Shaping a nanobody against a DUF4258 protein

The surface this nanobody covers is a stretch of beta strands flanked by helices, with hydrophobic side chains lying among lysines, arginines and a few glutamates. It belongs to a DUF4258 domain-containing protein from Candidatus Daviesbacteria, and the sequence may be just one domain of that protein.

The target sequence: MVIKYTKHVYDKLKLQEIIELKINLKTIAGILKNPNTVDESIEPHQSIGSLSRTLSLSVIWKREDGIIKVITFYPARKGRYESKILRRR

The starting nanobody: QVQLAETGGGLVQPGGARTLSCAASESSIRIDIMGWYRQAPGKPRELVAEIFDAGEANYGDSLKGRFTISRDNAANTVNLQMNNLAPEDTALYYCNAERFTRGSDYEYWGQGTQVTVSS

This is the structural model for those sequences.
């Protein structure tokens, strides 16, 4: 699996709030390799994995020439993004 | 508390265009996702478009490529350009914003702005 990150992702990883949640490139890559939930029905795609007992991380990505490009990411309370996906449909 | 203010609604002729705008009351905060939903009478609220803080957008299934969303992160504004409007686009359009901060996620909704496409 080859993963690339946007400048936006690198900049967002420098935010104090994100650092305090211990979110880094390894966290993002781990979720892409073993997600709890994946939605590829739309682009950009969304993969969701666990950060902690109460928090999930949503990783927004797309595929370019067999390479995964990470667009952005968002932490949230567990279940939040799954409920939003259902509401969107 | 964040307030969302929508503008740009009104009456439009079939085939016409309209831009909806929405501004968050606080321009200095980070908002992860901004977007637009709509609700026609007797129908559930549906996603029109959402735009991530990176600028990539996701569109609802029913739009057929006629709508374009954009945002200005510095001003915390989001715009929806609507082209080739049809009577089926008549609905109350709501601005939406989602923010994760301080261990919690927050969701904000505007009061809605009506778009009416004359029959």
């Amino acid at each position: 699996m080859v993963i690339k990150y946007t400048k936006h992702v690198y900049d967002k990883l420098k935010l104090q709030e994100i650092i305090e949640l211990k979110i880094n490139l390894k966290t993002i890559a781990g979720i892409l390799k073993n997600p709890n939930t994946v939605d590829e029905s739309i682009e950009p795609h969304q993969s969701i994995g666990s950060l902690s007992r109460t928090l999930s991380l949503s990783v927004i990505w797309k595929r370019e020439d067999g390479i995964i490009k990470v667009i952005t990411f968002y932490p949230a309370r567990k279940g939040r993004y799954e409920s939003k996906i259902l509401r969107r449909r | 508390q964040v307030q969302l203010a929508e503008t740009g609604g009104g009456l439009v002729q079939p085939g016409g265009a309209r831009t909806l705008s929405c501004a968050a009351s606080e321009s200095s905060i980070r908002i992860d996702i901004m977007g637009w939903y709509r609700q026609a009478p007797g129908k559930p609220r549906e996603l029109v478009a959402e735009i991530f803080d990176a600028g990539e957008a996701n569109y609802g299934d029913s739009l057929k490529g006629r709508f374009t969303i954009s945002r200005d992160n510095a001003a915390n504004t989001v715009n929806l350009q609507m082209n080739n409007l049809a009577p089926e686009d008549t609905a109350l359009y709501y601005c939406n914003a989602e923010r994760f901060t301080r261990g919690s996620d927050y969701e904000y909704w505007g009061q809605g702005t009506q778009v009416t496409v004359s029959s």

All structures and binding outcomes here are computed, and none has been checked by measurement. Each step changes the nanobody and is compared with the template, the best design so far. Numbering runs sequentially along each chain and follows no antibody scheme.

What happens with Phe52Ile and Ala54Ser in CDR2? The pair is predicted to destabilize the complex strongly, and no reliable pose emerges. In the template, Phe52 rests against the target's Pro44, Ile60, Thr72 and Tyr74, and Ala54 against its His8 and Ile71. Isoleucine may cover that broad patch poorly, though this step cannot separate the two changes.

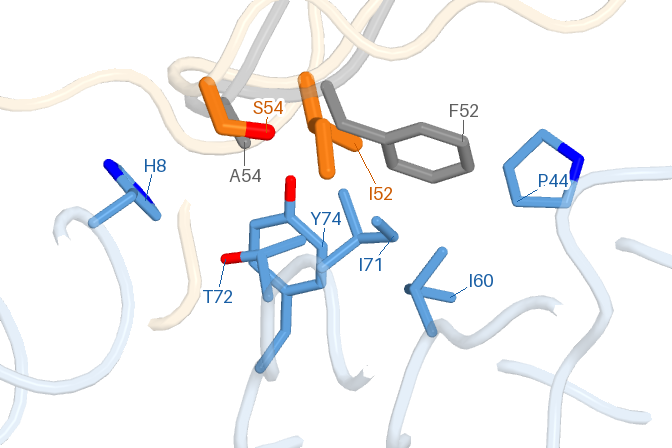
Phe52Ile and Ala54Ser on the template's pose near the target's His8, Ile60 and Tyr74, with old side chains gray, new ones orange and target residues blue. Here and below, any dashes link polar atoms that lie close in one sampled model; the text goes by what most predictions agree on, which may be fewer bonds.

How does Thr101Val fare in CDR3? It is predicted to be deleterious. Threonine hydrogen-bonds to the target's Glu17, whereas valine, similar in shape but without a hydroxyl, finds no lasting partner. The nanobody's Asp32 also loses touch with the target's Tyr74.

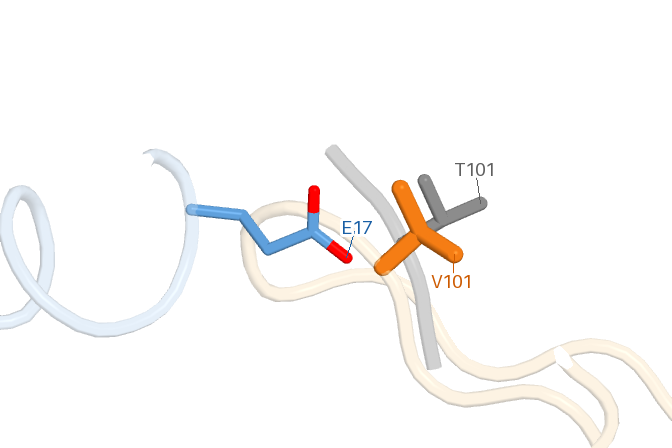
Thr101Val with the target's Glu17.

What about Thr101Ala together with Arg102Ile? This is predicted to destabilize the complex. The hydrogen bonds from Thr101 and the Arg102 backbone to the target's Glu17 both disappear. Ile102 meets the target's Leu21 and the nanobody's Arg99 pairs with Glu17, apparently too little compensation.

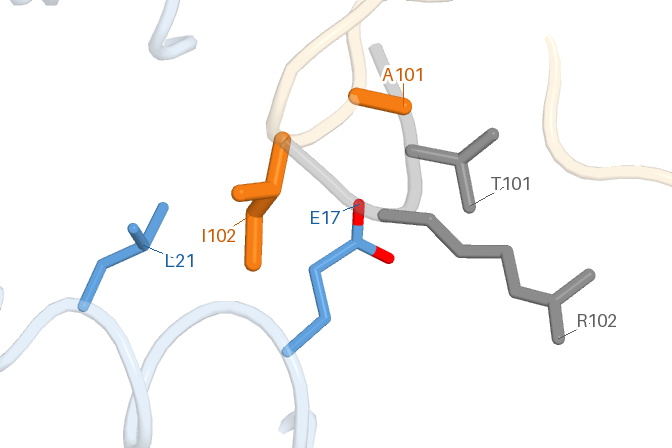
Thr101Ala and Arg102Ile with the target's Glu17 and Leu21.

Can CDR2 take Ala54Asp and Glu56Ile? The pair is predicted to be highly deleterious, leaving the binding mode uncertain. It puts a charge where alanine touched the target's Ile71 and removes the glutamate that paired with its Lys62. Either could be costly.

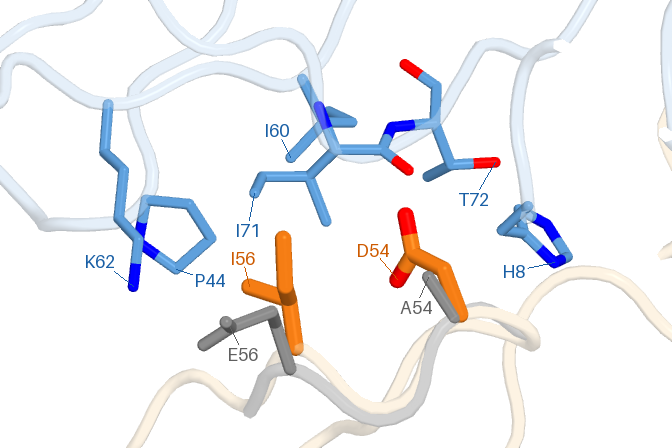
Ala54Asp and Glu56Ile on the template's pose near the target's His8, Lys62 and Ile71.

What do Asp53His in CDR2 and Arg102Tyr in CDR3 do? They are predicted to destabilize the complex severely, with no dependable pose. Asp53 hydrogen-bonds to the target's His8 and Thr72 and forms a salt bridge with its Lys12. Histidine lacks the negative charge for that network, but the tyrosine may share the blame.

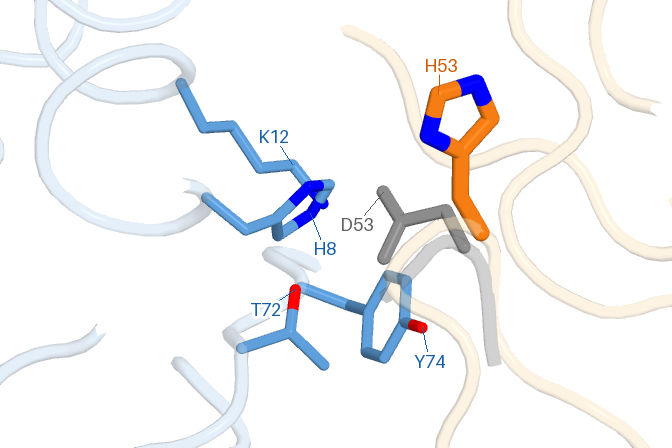
Asp53His on the template's pose near the target's His8, Lys12 and Thr72.

How do Asp32Leu in CDR1 and Asp105Trp in CDR3 compare? They are predicted to be very deleterious, and the nanobody cannot be placed with confidence. Asp32 pairs with the target's Lys12, and Asp105 with its Arg77 and Arg80. Hydrophobic replacements probably leave those positive charges poorly matched.

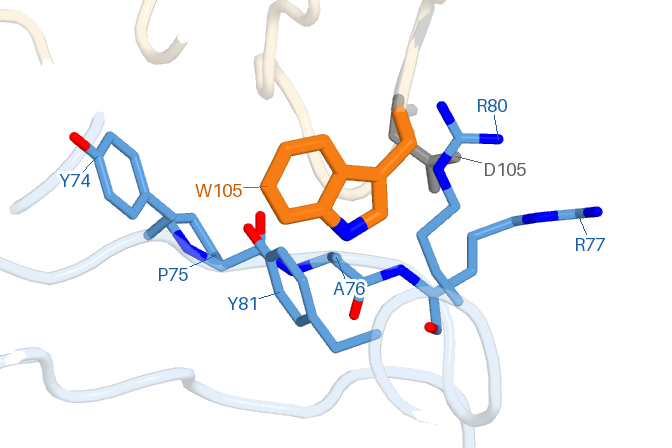
Asp105Trp on the template's pose near the target's Arg77 and Arg80.

What does Arg102Gly do alone? It is predicted to stabilize the complex, and it enters the template. The backbone hydrogen bond to the target's Glu17 gives way to glancing contact with its Leu21, Leu55 and Pro75. The nanobody's Phe100 shifts toward the target's Tyr74, and its Glu98 gains a salt bridge with the target's Arg87. Glycine may let the loop settle more comfortably.

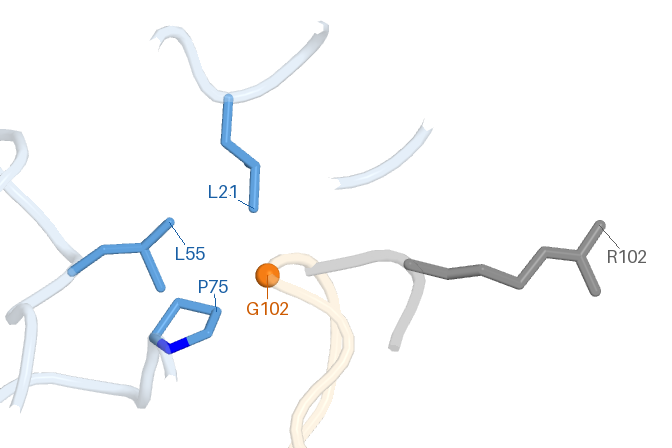
Arg102Gly, with the old nanobody laid onto the new pose, near the target's Leu21, Leu55 and Pro75.

What comes of Arg30Tyr in CDR1? The change is predicted to be deleterious. Arginine sits close to the like charge of the target's Lys12 but forms a salt bridge with its Glu17. Tyrosine lies against the target's Lys12 and Leu15 instead, so the bridge seems worth the repulsion.

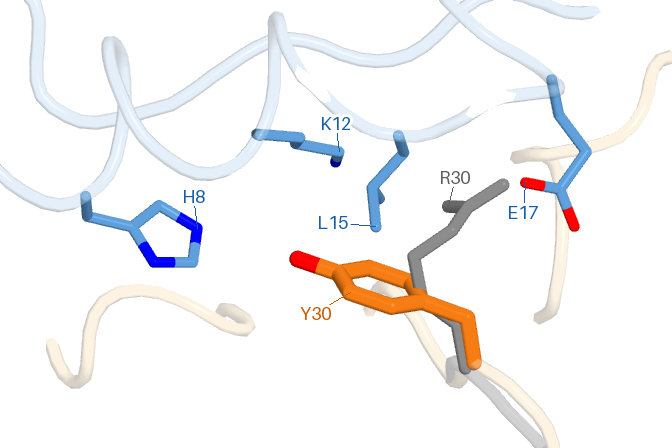
Arg30Tyr with the target's Lys12, Leu15 and Glu17.

And Asp32Arg with Glu56Ala? These are predicted to destabilize the complex greatly, and no trustworthy pose results. They remove the acids that paired with the target's Lys12 and Lys62, and put a positive charge where it would likely repel Lys12.

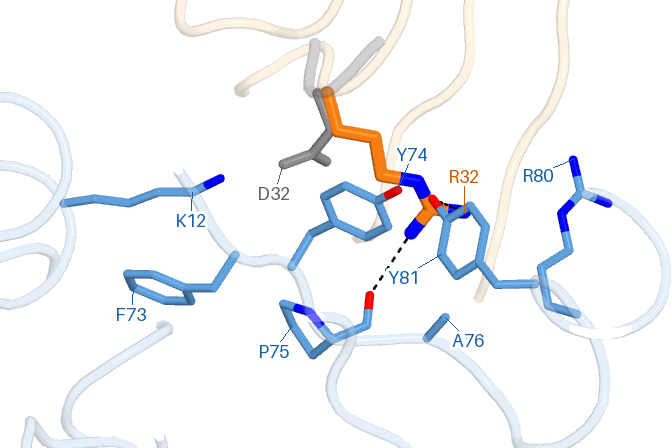
Asp32Arg with the target's Lys12 and Tyr74.

How about Asp32Asn alone? It is predicted to be strongly deleterious. Asparagine keeps the contact with the target's Tyr74 but loses the salt bridge to its Lys12, and the nanobody's Arg30 lets go of the target's Glu17. Since the shape hardly changes, the charge is probably what matters.

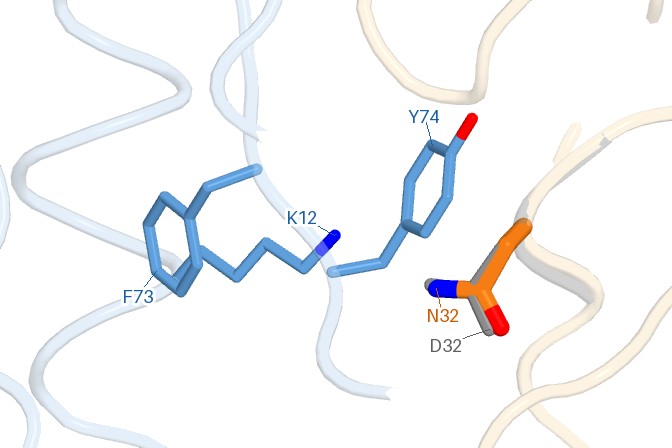
Asp32Asn with the target's Lys12 and Tyr74.

What does Thr101Val do now that Gly102 is its neighbor? It is predicted to destabilize the complex sharply. Here threonine only grazes the target's Leu21 and Pro75, and valine only grazes its Glu17, so a lost hydrogen bond to the target cannot be the explanation. Asp32 again parts from the target's Tyr74, hinting at an effect on how the loops sit.

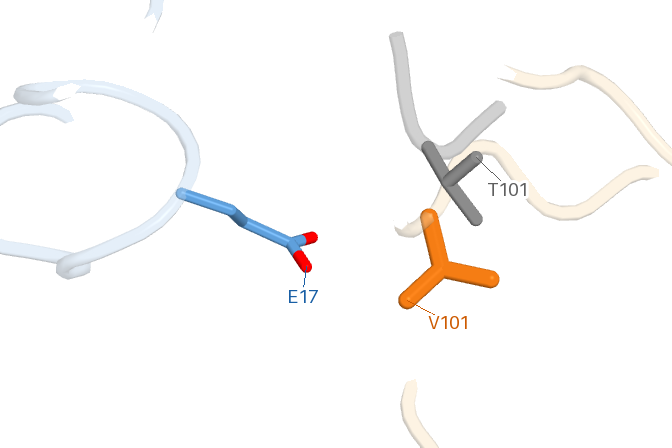
Thr101Val with the target's Glu17.

What follows from Asp32Glu in CDR1 and Asn58Arg in CDR2? The pair is predicted to be beneficial, and both join the template. Glu32 preserves the contacts with the target's Lys12 and Tyr74. Where asparagine only skimmed the surface, Arg58 lies along the target's Ile42, Glu43 and Pro44 and hydrogen-bonds to its Gln46 and Pro44 backbone, despite the like charge of its Arg88 nearby. These contacts are a plausible source of the gain, though neither change is tested alone.

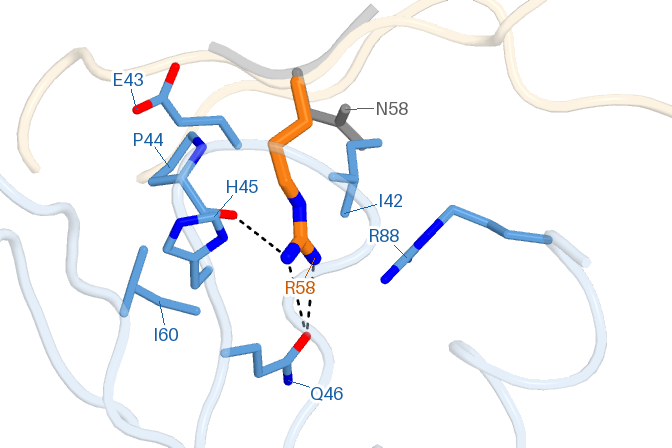
Asn58Arg with the target's Ile42, Glu43, Pro44, Gln46 and Arg88.

How does Arg58Asp turn out? It is predicted to destabilize the complex heavily. Aspartate gains a salt bridge with the target's Arg88 but gives up arginine's packing and hydrogen bonds around its Pro44 and Gln46. Reach seems to count for more here than matching the nearby positive charge.

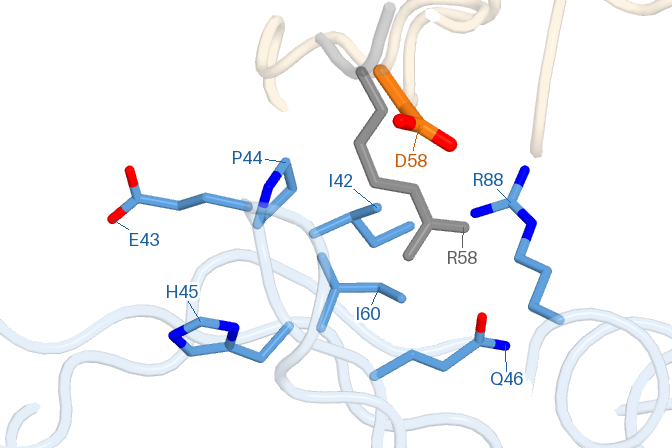
Arg58Asp with the target's Pro44, Gln46 and Arg88.

What about Ile33Leu in CDR1 with Ala57Ser in CDR2? Together they are predicted to be deleterious. Ile33 rests on the target's Tyr74, while leucine merely brushes its Lys84, and the neighboring Glu32 loses its bridge to the target's Lys12. Position 57 stays marginal with either residue, which casts suspicion on the leucine.

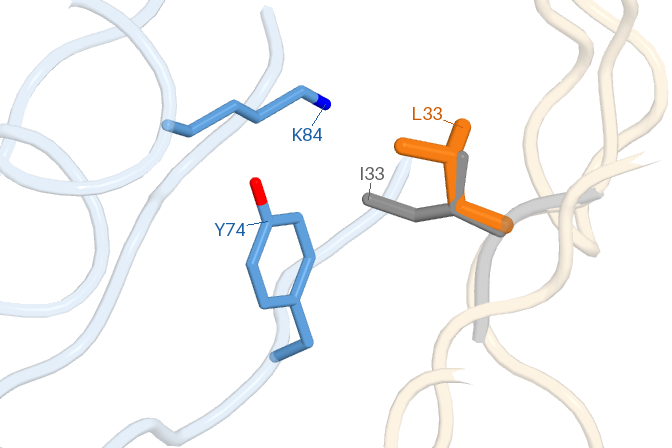
Ile33Leu with the target's Tyr74 and Lys84.

How does Ala54Ser fare alongside Arg99Ile in CDR3? The combination is predicted to stabilize the complex and is carried into the template. Serine touches the target's His8 and Ile71 as alanine did, and neither residue at 99 holds a contact with the target, so these contacts do not explain the gain. Serine's acceptability here suggests that Phe52Ile was the trouble in the first step.

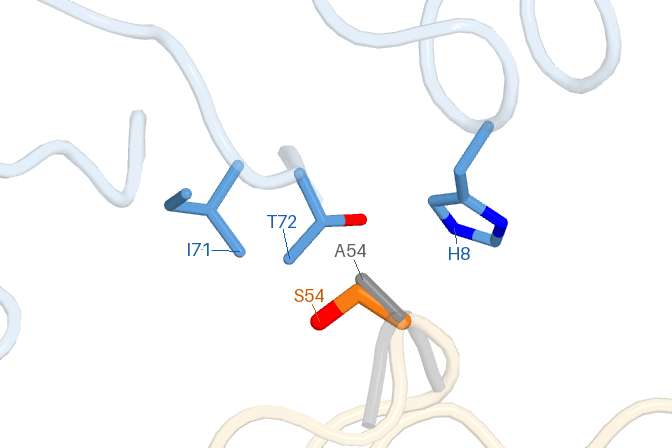
Ala54Ser with the target's His8, Ile71 and Thr72.

Can Ser54Asn be combined with Glu98Pro in CDR3? The result is predicted to be highly deleterious. Asparagine keeps the target's His8 but loses its Ile71. Proline meets the target's Tyr81, while the salt bridges to its Lys84 from both Glu98 and the nanobody's Glu50 vanish. Proline may also distort the base of the loop.

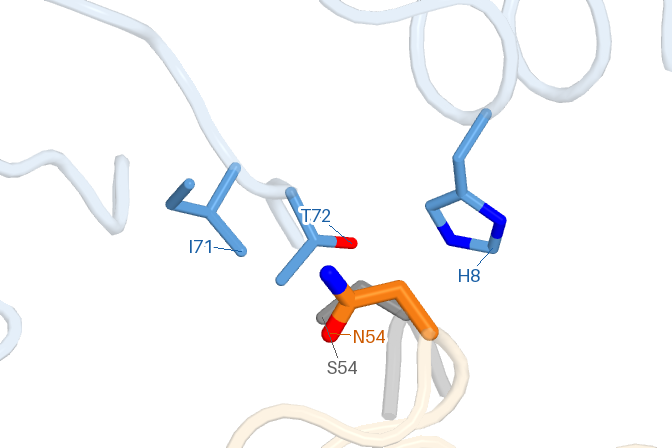
Ser54Asn with the target's His8, Ile71 and Thr72.

What do Gly103Leu and Tyr106Asn do to CDR3? They are predicted to destabilize the complex. Neither position has more than faint contact before or after, but the nanobody's Phe52 slips from the target's Pro44 and its Phe100 from the target's Glu17. The cost may come indirectly, through loop shape.

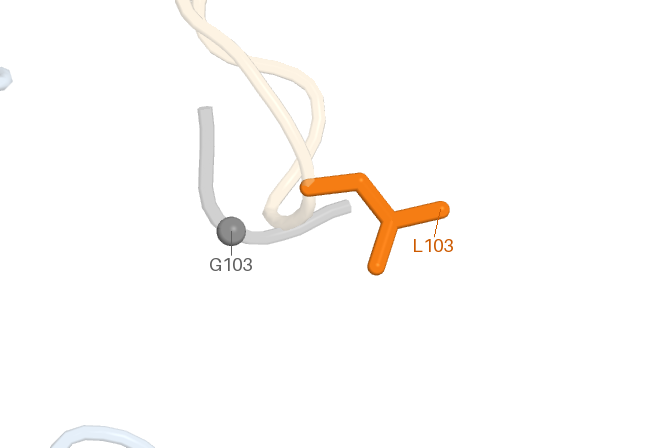
Close-up of Gly103Leu, with no target residue near enough to draw.

How does Glu32Ile compare? It is predicted to be deleterious. Isoleucine still touches the target's Tyr74 but cannot pair with its Lys12, which again points to a need for negative charge.

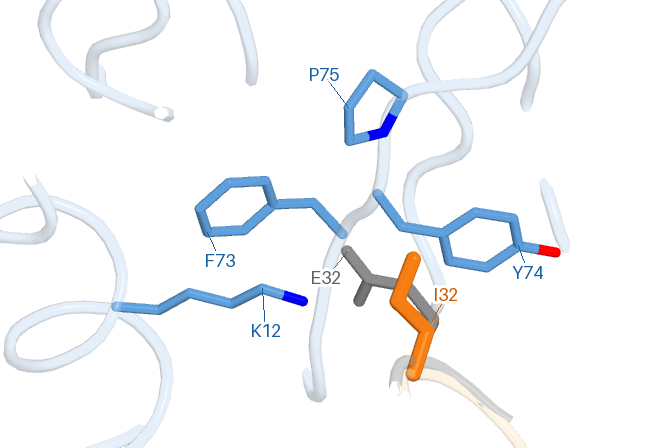
Glu32Ile with the target's Lys12 and Tyr74.

And Tyr106Phe? This is predicted to be neutral, so the template stays. Tyrosine has no consistent contact and phenylalanine just skims the target's Arg80, so the hydroxyl appears dispensable.

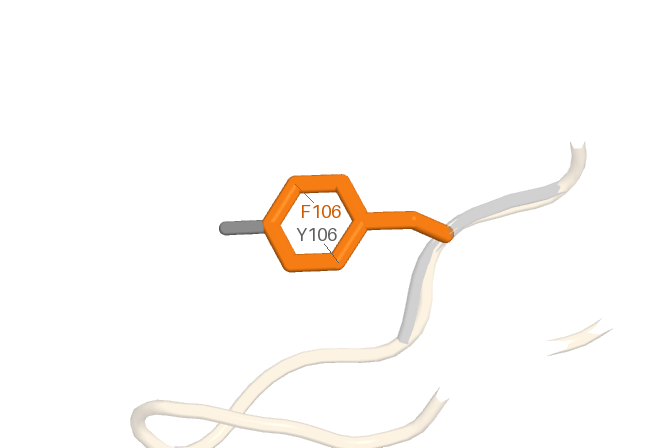
Close-up of Tyr106Phe, with no target residue near enough to draw.

The best design carries Asp32Glu, Ala54Ser, Asn58Arg, Arg99Ile and Arg102Gly. It is predicted to form a far more stable complex than the starting nanobody, with a confidently modelled interface.

Its sequence: QVQLAETGGGLVQPGGARTLSCAASESSIRIEIMGWYRQAPGKPRELVAEIFDSGEARYGDSLKGRFTISRDNAANTVNLQMNNLAPEDTALYYCNAEIFTGGSDYEYWGQGTQVTVSS

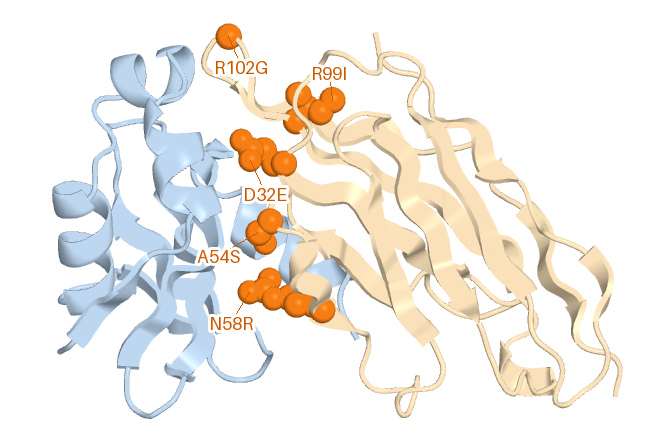
The whole final complex, with the target pale blue, the nanobody pale orange and the side chains that differ from the start as orange spheres.

The predictions favor a binder that surrounds a hydrophobic center with well-placed acids. In the center, the nanobody's Ile33 and Phe52 cover the target's Tyr74 and its surroundings, while Phe100 covers the target's Leu21, Leu55 and Pro75. Around them, Glu32 and Asp53 face the target's Lys12, Glu56 its Lys62, Glu50 and Glu98 its Lys84, and Asp105 and Glu107 its Arg80 and neighboring arginines. The evidence for an acid is clearest at 32, since the others were changed only in pairs or not at all.

Arginine is favored at 30, opposite the target's Glu17, and at 58, where it reaches the target's Pro44 and Gln46. The predictions also prefer a small residue at 54, threonine at 101 and glycine at 102. They argue against neutralizing the interface acids, disturbing the contacts with the target's Tyr74, or trading a long, well-fitted side chain for a short one merely to match a charge.